Designing a minibinder for a Legionella phage repressor

A phenylalanine closes out one helix of the target, a phage repressor from Legionella, and its ring lies at the site considered here. The binder is a helical protein of 63 residues. All structures and binding outcomes below come from computation, and none has been measured.

Target sequence: MTTKKYIKKVIVIEESASPEARAERLRKIRNLANLSRKELCNSETLKLNTYKGWELARFGGLPVDGAERVIKRVAEENVICTIDWLLYGKGQEPYILPQMASSNEQDENDLILKEIILFQSFHKNATYTQIKDDAVSPDYSKGDYVAGIKFSGDEILKVVNQICLIELTHGDILVRYLKSSIKKKHFQLLATNINNTLETPQIIEAQINFAAPITRHYKMTP

Starting binder: STNYPPTPEERAGTKAYFRFVVRNFLERGEEDKVRRLIAIYRRSGEIILGDLLQEVLDEVKAE

Predicted starting complex, target first:
């Protein structure tokens, strides 16, 4: 009777502290932190090959010193995990710290980005930018987000005579009033705000990769 | 509100929606956008939705 009870107790303890159980819990907190193995190990304190070994339960699995370093690393991503849980499966499960009472701007940005990412899931040609200047104020103000669906090549001519999100051939993104140009395959990029602060408000002959008419506008609270 | 656990029907409907989102991104090689969306749900306090999206991501990748 004593031998069976002792063996069962030892097996349970060994399983919760086994290299394999530690590897599973290690993967869980890395996923909670939303980190790849490489992203978790981008510091000198956590070497990638060593960490990969721990997730594969190699060489006795995750040691105490390794657990302490991983716990500190995931805490940088607001994941709270105790040493007892990670090593032994005991006590409080890991959790994500709620954001501190942040400014309304952080909450607005997260709401906007969530909607934009979902928009991109439905439209592979979707694009967005945060407006960086006053060229098209007050219609679209500096700091606002705008999104639309890209038109490229000959299709750009279908979306002239309106404010568009525009990518120049060298990769810069502007929000301007788009007009055709007399020069083939070139466009005019115009500021609509007469009081703009731009060094070069009018671009008369521009080559562009795409233009996206604005179909979504997220106004930021000043 | 996202503070209450979903009913089984709400959970199933949300997972179906998330499978569509995840498959569209993965077909384009854009897993990073799914991971970014998970992070946004979690830090905005929508933990149930973030966890559900992670579950769907794992399921679709295992297909």
């Amino acid at each position: 009777m004593t031998t069976k009870k002792y063996i069962k107790k030892v097996i349970v303890i060994e399983e919760s502290a086994s290299p394999e159980a530690r590897a599973e819990r290690l993967r869980k907190i890395r996923n909670l932190a939303n980190l790849s193995r490489k992203e978790l190990c981008n510091s000198e304190t956590l070497k990638l090959n060593t960490y990969k070994g721990w997730e594969l339960a190699r060489f006795g699995g995750l040691p105490v010193d390794g657990a302490e370093r991983v716990i500190k690393r995931v805490a940088e991503e607001n994941v709270i995990c105790t040493i007892d849980w990670l090593l032994y499966g005991k006590g409080q499960e890991p959790y994500i710290l709620p954001q501190m009472a942040s400014s309304n701007e952080q909450d607005e940005n997260d709401l906007i980005l969530k909607e934009i990412i979902l928009f991109q899931s439905f439209h592979k040609n979707a694009t967005y930018t945060q407006i960086k200047d006053d060229a098209v104020s007050p219609d679209y103000s500096k700091g606002d987000y705008v999104a639309g669906i890209k038109f490229s090549g000959d299709e750009i001519l279908k979306v002239v005579n309106q404010i568009c999100l525009i990518e120049l051939t060298h990769g810069d993104i502007l929000v301007r009033y788009l007009k055709s140009s007399i020069k083939k395959k070139h466009f005019q990029l115009l500021a609509t705000n007469i009081n703009n602060t731009l060094e070069t408000p009018q671009i008369i002959e521009a080559q562009i990769n795409f233009a996206a008419p604005i179909t979504r506008h997220y106004k930021m609270t000043p | 509100s996202t503070n209450y656990p979903p009913t089984p029907e709400e959970r199933a409907g949300t997972k179906a929606y998330f499978r569509f989102v995840v498959r569209n991104f993965l077909e384009r090689g854009e897993e990073d956008k799914v991971r970014r969306l998970i992070a946004i749900y979690r830090r905005s306090g929508e933990i149930i939705l973030g966890d559900l999206l992670q579950e769907v991501l794992d399921e679709v990748k295992a297909e």

Each mutant carries one or two swaps in the binder and is compared with the template, the best design up to that point.

Q: Leu37, in the binder's second helix, rests against target Lys114, Ile117 and Leu118. In which direction does Leu37→Phe shift affinity?

A: Downward; predicted affinity drops sharply, and no reliable binding mode emerges. Phenylalanine is also hydrophobic, but its broad, rigid ring probably fits poorly between these side chains.

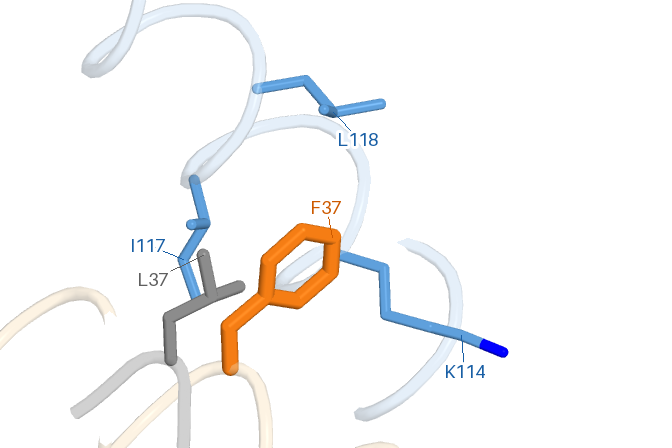
Leu37→Phe beside target Lys114, Ile117 and Leu118, with the old side chain gray, the new one orange and target residues blue. Dashes in these pictures mark polar contacts in a single prediction; the text counts only contacts that most of the models share.

Q: Glu46, in a binder loop, forms a salt bridge with target Lys114. Following Glu46→Tyr, how does the binder compare with the template?

A: It is predicted to bind far worse, with no dependable placement. Tyrosine is bulkier and uncharged, so the lysine presumably loses a valuable partner.

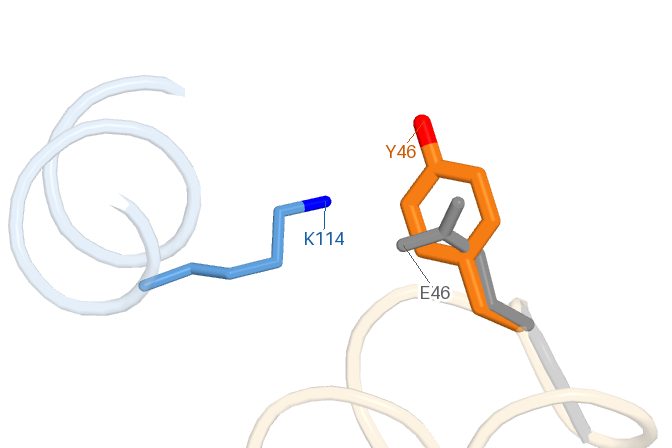
Glu46→Tyr near target Lys114, overlaid on the template's pose.

Q: Phe25, in the binder's first helix, lies against target Ile117, Gln120 and Ser121. Does Phe25→Tyr impair binding?

A: Yes, predicted binding is badly impaired, and the pose becomes uncertain. Only a hydroxyl is added, which suggests that the ring's tip has little spare room or no hydrogen-bonding partner.

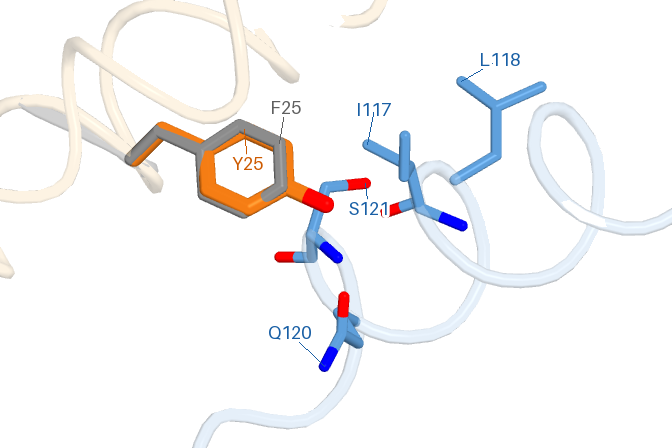
Phe25→Tyr with target Ile117, Leu118, Gln120 and Ser121, overlaid on the template's pose.

Q: Binder Arg28, in the first helix, hydrogen-bonds to the backbone of target Gln120 and Ser121 and touches Lys124. Binder Tyr41, in the second, leans on target Lys114. How would Arg28→Lys/Tyr41→Ile change engagement?

A: It greatly weakens modelled engagement, leaving no trustworthy complex. Lysine keeps the charge but lacks arginine's spread of hydrogen-bond donors, while isoleucine lacks tyrosine's reach. Either loss could be responsible.

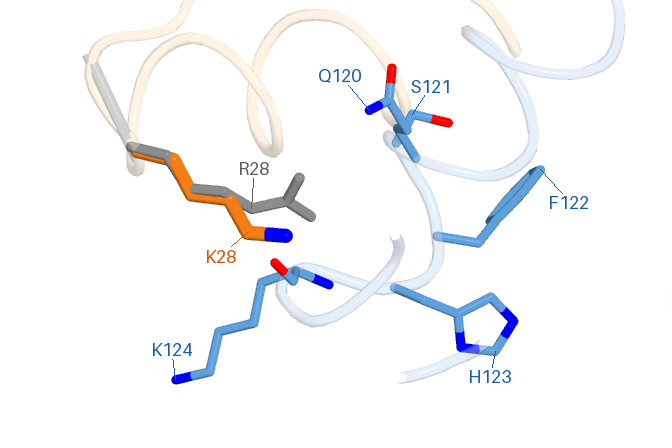
Arg28→Lys near target Gln120, Ser121 and Lys124, overlaid on the template's pose.

Q: Suppose the binder's Glu46, the salt-bridge partner of target Lys114, undergoes Glu46→Arg. Would that be an upgrade?

A: No, a large predicted downgrade, without a credible pose. Arginine brings positive charge toward a positive lysine. Together with the tyrosine result, this suggests that the position needs its acid.

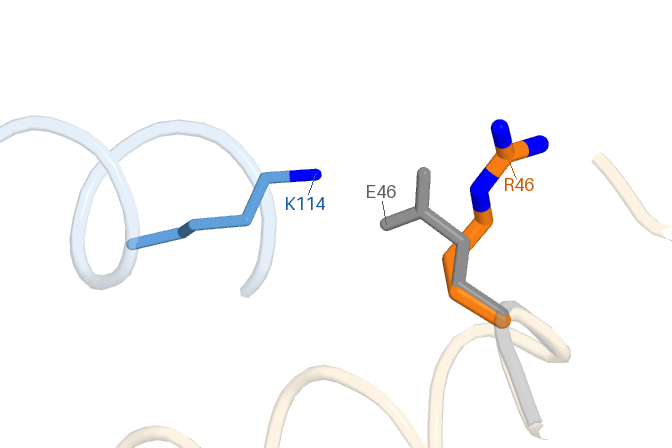
Glu46→Arg near target Lys114, overlaid on the template's pose.

Q: In the binder's first helix, Phe20 touches target Phe122, and Phe25 meets Ile117, Gln120 and Ser121. Which way does Phe20→Glu/Phe25→Tyr move affinity?

A: Steeply downward in the prediction, with no settled binding mode. Glutamate seems a poor neighbor for an aromatic ring, but Phe25→Tyr is very damaging alone, so the cost at position 20 is unknown.

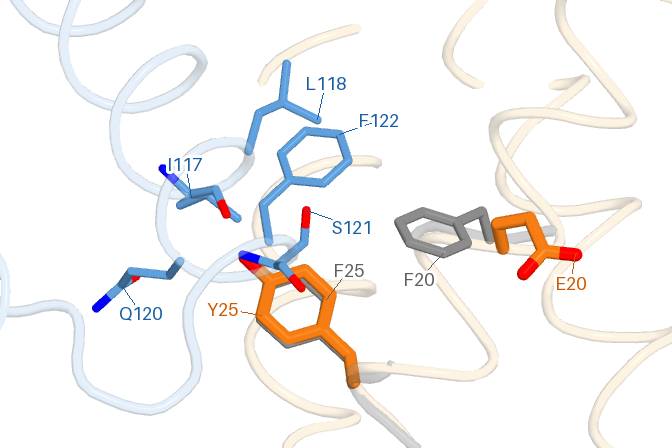
Phe20→Glu/Phe25→Tyr with target Ile117, Gln120, Ser121 and Phe122, overlaid on the template's pose.

Q: Lys33, in the binder's second helix, contacts target Gln120. After Lys33→Ala, how does the binder measure up to the template?

A: It is predicted to bind better, and this mutant becomes the template. Ala33 only grazes target Ile117, and the pose shifts. Binder Glu9 now meets target Gln92, while binder Glu10 touches target Tyr95 and hydrogen-bonds to it through its own backbone. Binder Arg36 loses contact with Ile117. Trimming the long lysine may let the binder settle closer to the Tyr95 loop.

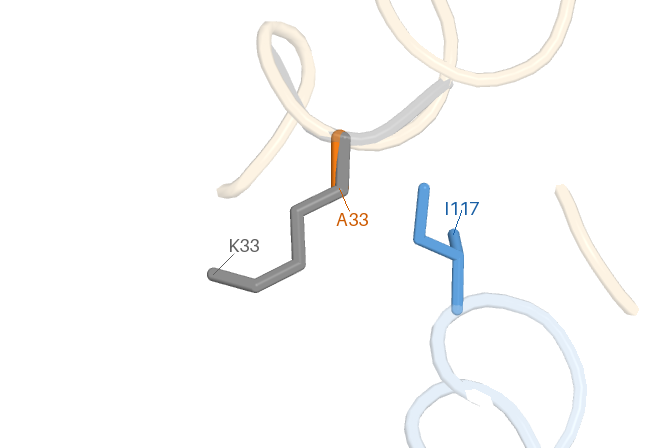
Lys33→Ala near target Ile117, with the earlier binder overlaid on the new pose.

Q: Binder Arg28 bonds to the backbone of target Gln120 and Ser121 and touches Lys124. Binder Ile40, in the second helix, sits against target Asp110, Leu113 and Lys114. Does Arg28→Asn/Ile40→Val harm binding?

A: Yes, predicted binding suffers greatly. The binder adopts a different pose, with Asn28 touching target Thr215 and bonding to its backbone, and Val40 meeting target Ile80 and Leu97. Both side chains are shorter and may no longer hold the original arrangement, though their effects cannot be separated.

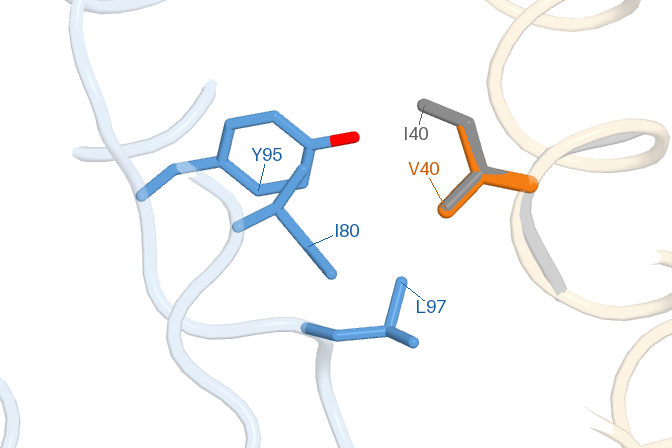
Ile40→Val with target Ile80, Tyr95 and Leu97, with the earlier binder overlaid on the new pose.

Q: Thr14, in the binder's first helix, hydrogen-bonds to target Tyr95 through both backbone and side chain. What would Thr14→Ile do to engagement?

A: It leaves predicted engagement about the same, so the template stays. Ile14 merely brushes target Ile80, Tyr95 and Pro98. Binder Tyr17 gains a hydrogen bond to target Asn78, binder Phe20 reaches target Ile71 and Ala75, and binder Ser44 leaves target Met100. The gains may offset the lost bonds.

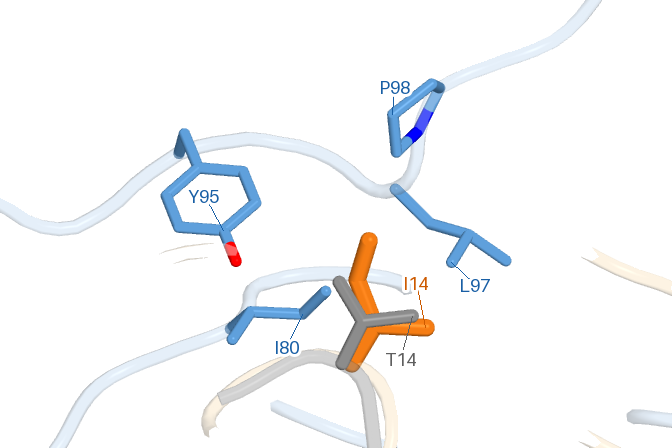
Thr14→Ile among target Ile80, Tyr95, Leu97 and Pro98.

Q: In the binder's first helix, Glu10 touches target Tyr95 and makes a backbone hydrogen bond to it, while Val21 nestles against target Leu118 and Ser121. Would Glu10→Leu/Val21→Leu be an upgrade?

A: No, a severe computed downgrade, with no convincing placement. Leucine might crowd the space that valine fills, or might suit the Tyr95 loop poorly. Neither swap is tested alone.

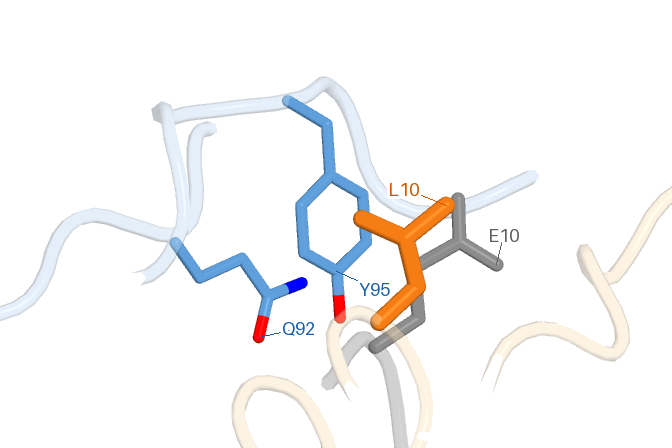
Glu10→Leu near target Gln92 and Tyr95.

Q: Tyr17, in the binder's first helix, spans target Ala75, Ile80, Leu97 and Phe122. In which direction does Tyr17→Thr send affinity?

A: Downward; affinity is expected to fall a long way, and the complex cannot be modelled reliably. Threonine keeps a hydroxyl but is probably too small to cover this hydrophobic patch.

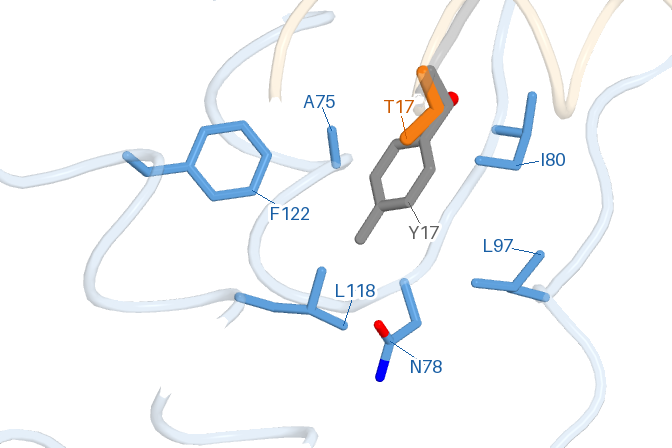
Tyr17→Thr with target Ala75, Ile80, Leu97 and Phe122, overlaid on the template's pose.

Q: Binder Leu37 still lies against target Lys114, Ile117 and Leu118. Following Leu37→Arg, how does the binder compare with the template?

A: It is predicted to bind much worse and finds no clear pose. A long cation beside a lysine and two hydrophobic residues likely mismatches both shape and chemistry.

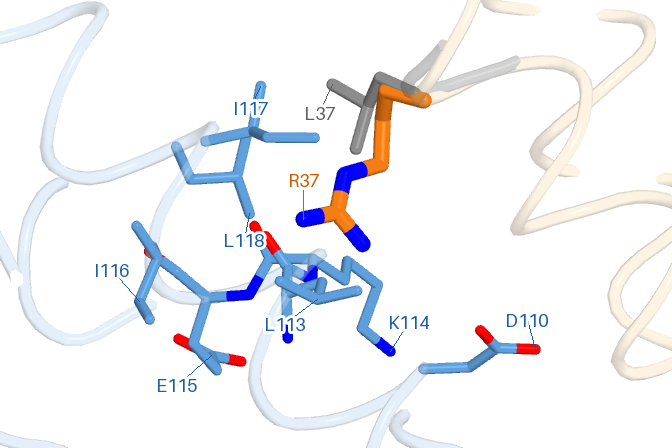
Leu37→Arg with target Lys114, Ile117 and Leu118, overlaid on the template's pose.

Q: In the binder's second helix, Leu37 meets target Lys114, Ile117 and Leu118, and Ser44 touches target Met100. Does Leu37→Asp/Ser44→Asp impair binding?

A: Yes, heavily in the prediction, and no pose is well supported. Aspartate could in principle pair with Lys114, but it gives up leucine's hydrophobic surface. All three replacements suggest that position 37 needs a snug nonpolar fit, although Asp44 may share the blame here.

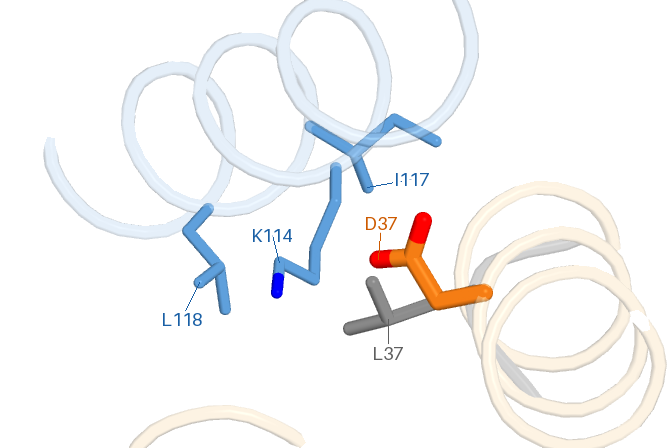
Leu37→Asp with target Lys114, Ile117 and Leu118, overlaid on the template's pose.

Q: Binder Tyr41 rests along target Lys114. How would Tyr41→Leu alter engagement?

A: It weakens predicted engagement drastically, leaving the binder's placement in doubt. A flat ring may support the lysine's long chain in a way that leucine cannot. That fits the earlier mutant containing Ile41, too.

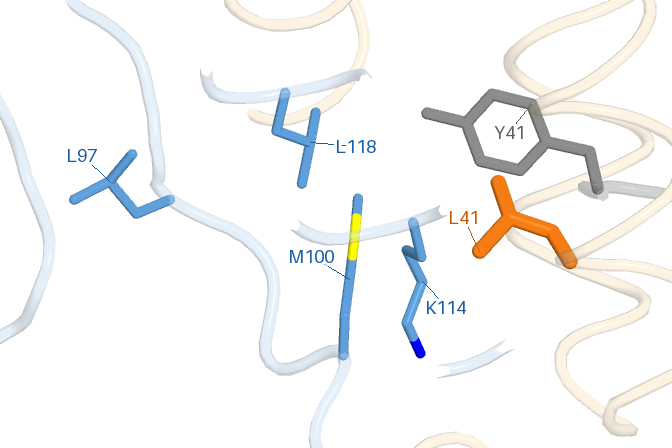
Tyr41→Leu among target Leu97, Met100, Lys114 and Leu118.

Q: Ser1, at the binder's tip, has no steady target contact, and Gly13, in its first helix, just skims target Ile80 and Tyr95. Would Ser1→Tyr/Gly13→Ala be an upgrade?

A: Yes, a predicted upgrade, and both swaps enter the template. Tyr1 lies against target Tyr95 and Pro98, and Ala13 also meets Tyr95. As in the Thr14→Ile mutant, binder Tyr17 bonds to target Asn78, binder Phe20 reaches Ile71 and Ala75, and binder Ser44 leaves Met100. Binder Glu9 and Glu10 lose their packing with Gln92 and Tyr95, respectively. The new ring may add useful cover, and alanine may steady the helix, but neither can be credited alone.

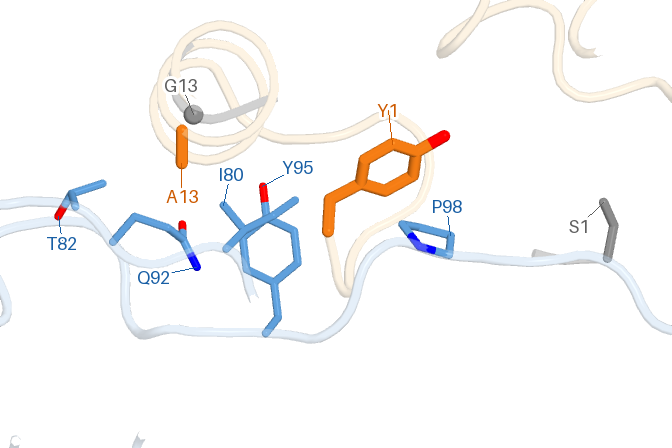
Ser1→Tyr/Gly13→Ala with target Ile80, Tyr95 and Pro98.

The best design overall carries Ser1→Tyr/Gly13→Ala/Lys33→Ala. It has a confidently modelled interface and is predicted to bind far better than the start.

Final binder: YTNYPPTPEERAATKAYFRFVVRNFLERGEEDAVRRLIAIYRRSGEIILGDLLQEVLDEVKAE

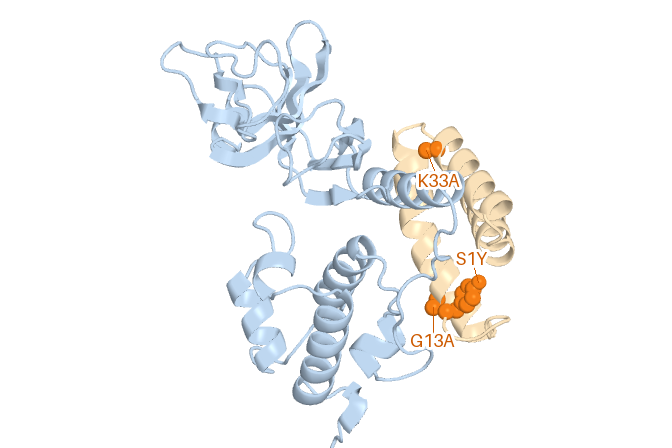
The final complex, with the target pale blue, the binder pale orange and side chains that differ from the start as orange spheres.

Against this target, the predictions favor closely fitted hydrophobic side chains: binder Tyr17 over target Ala75, Ile80, Leu97 and Phe122, binder Phe25 against Ile117, Gln120 and Ser121, and binder Leu37 between Lys114, Ile117 and Leu118. Around target Lys114, they favor an acid at binder position 46 and a ring at 41. Binder Phe20, Val21, Arg28 and Ile40 also line the interface and seem worth keeping, though each is changed only in pairs.

At the edges, the predictions favor a small residue at binder position 33 and the combination of Tyr1 and Ala13 against target Tyr95, while position 14 tolerates isoleucine. They disfavor extra bulk or charge at 37, a hydroxyl at 25, loss of the ring at 17 or 41, and loss of the acid at 46.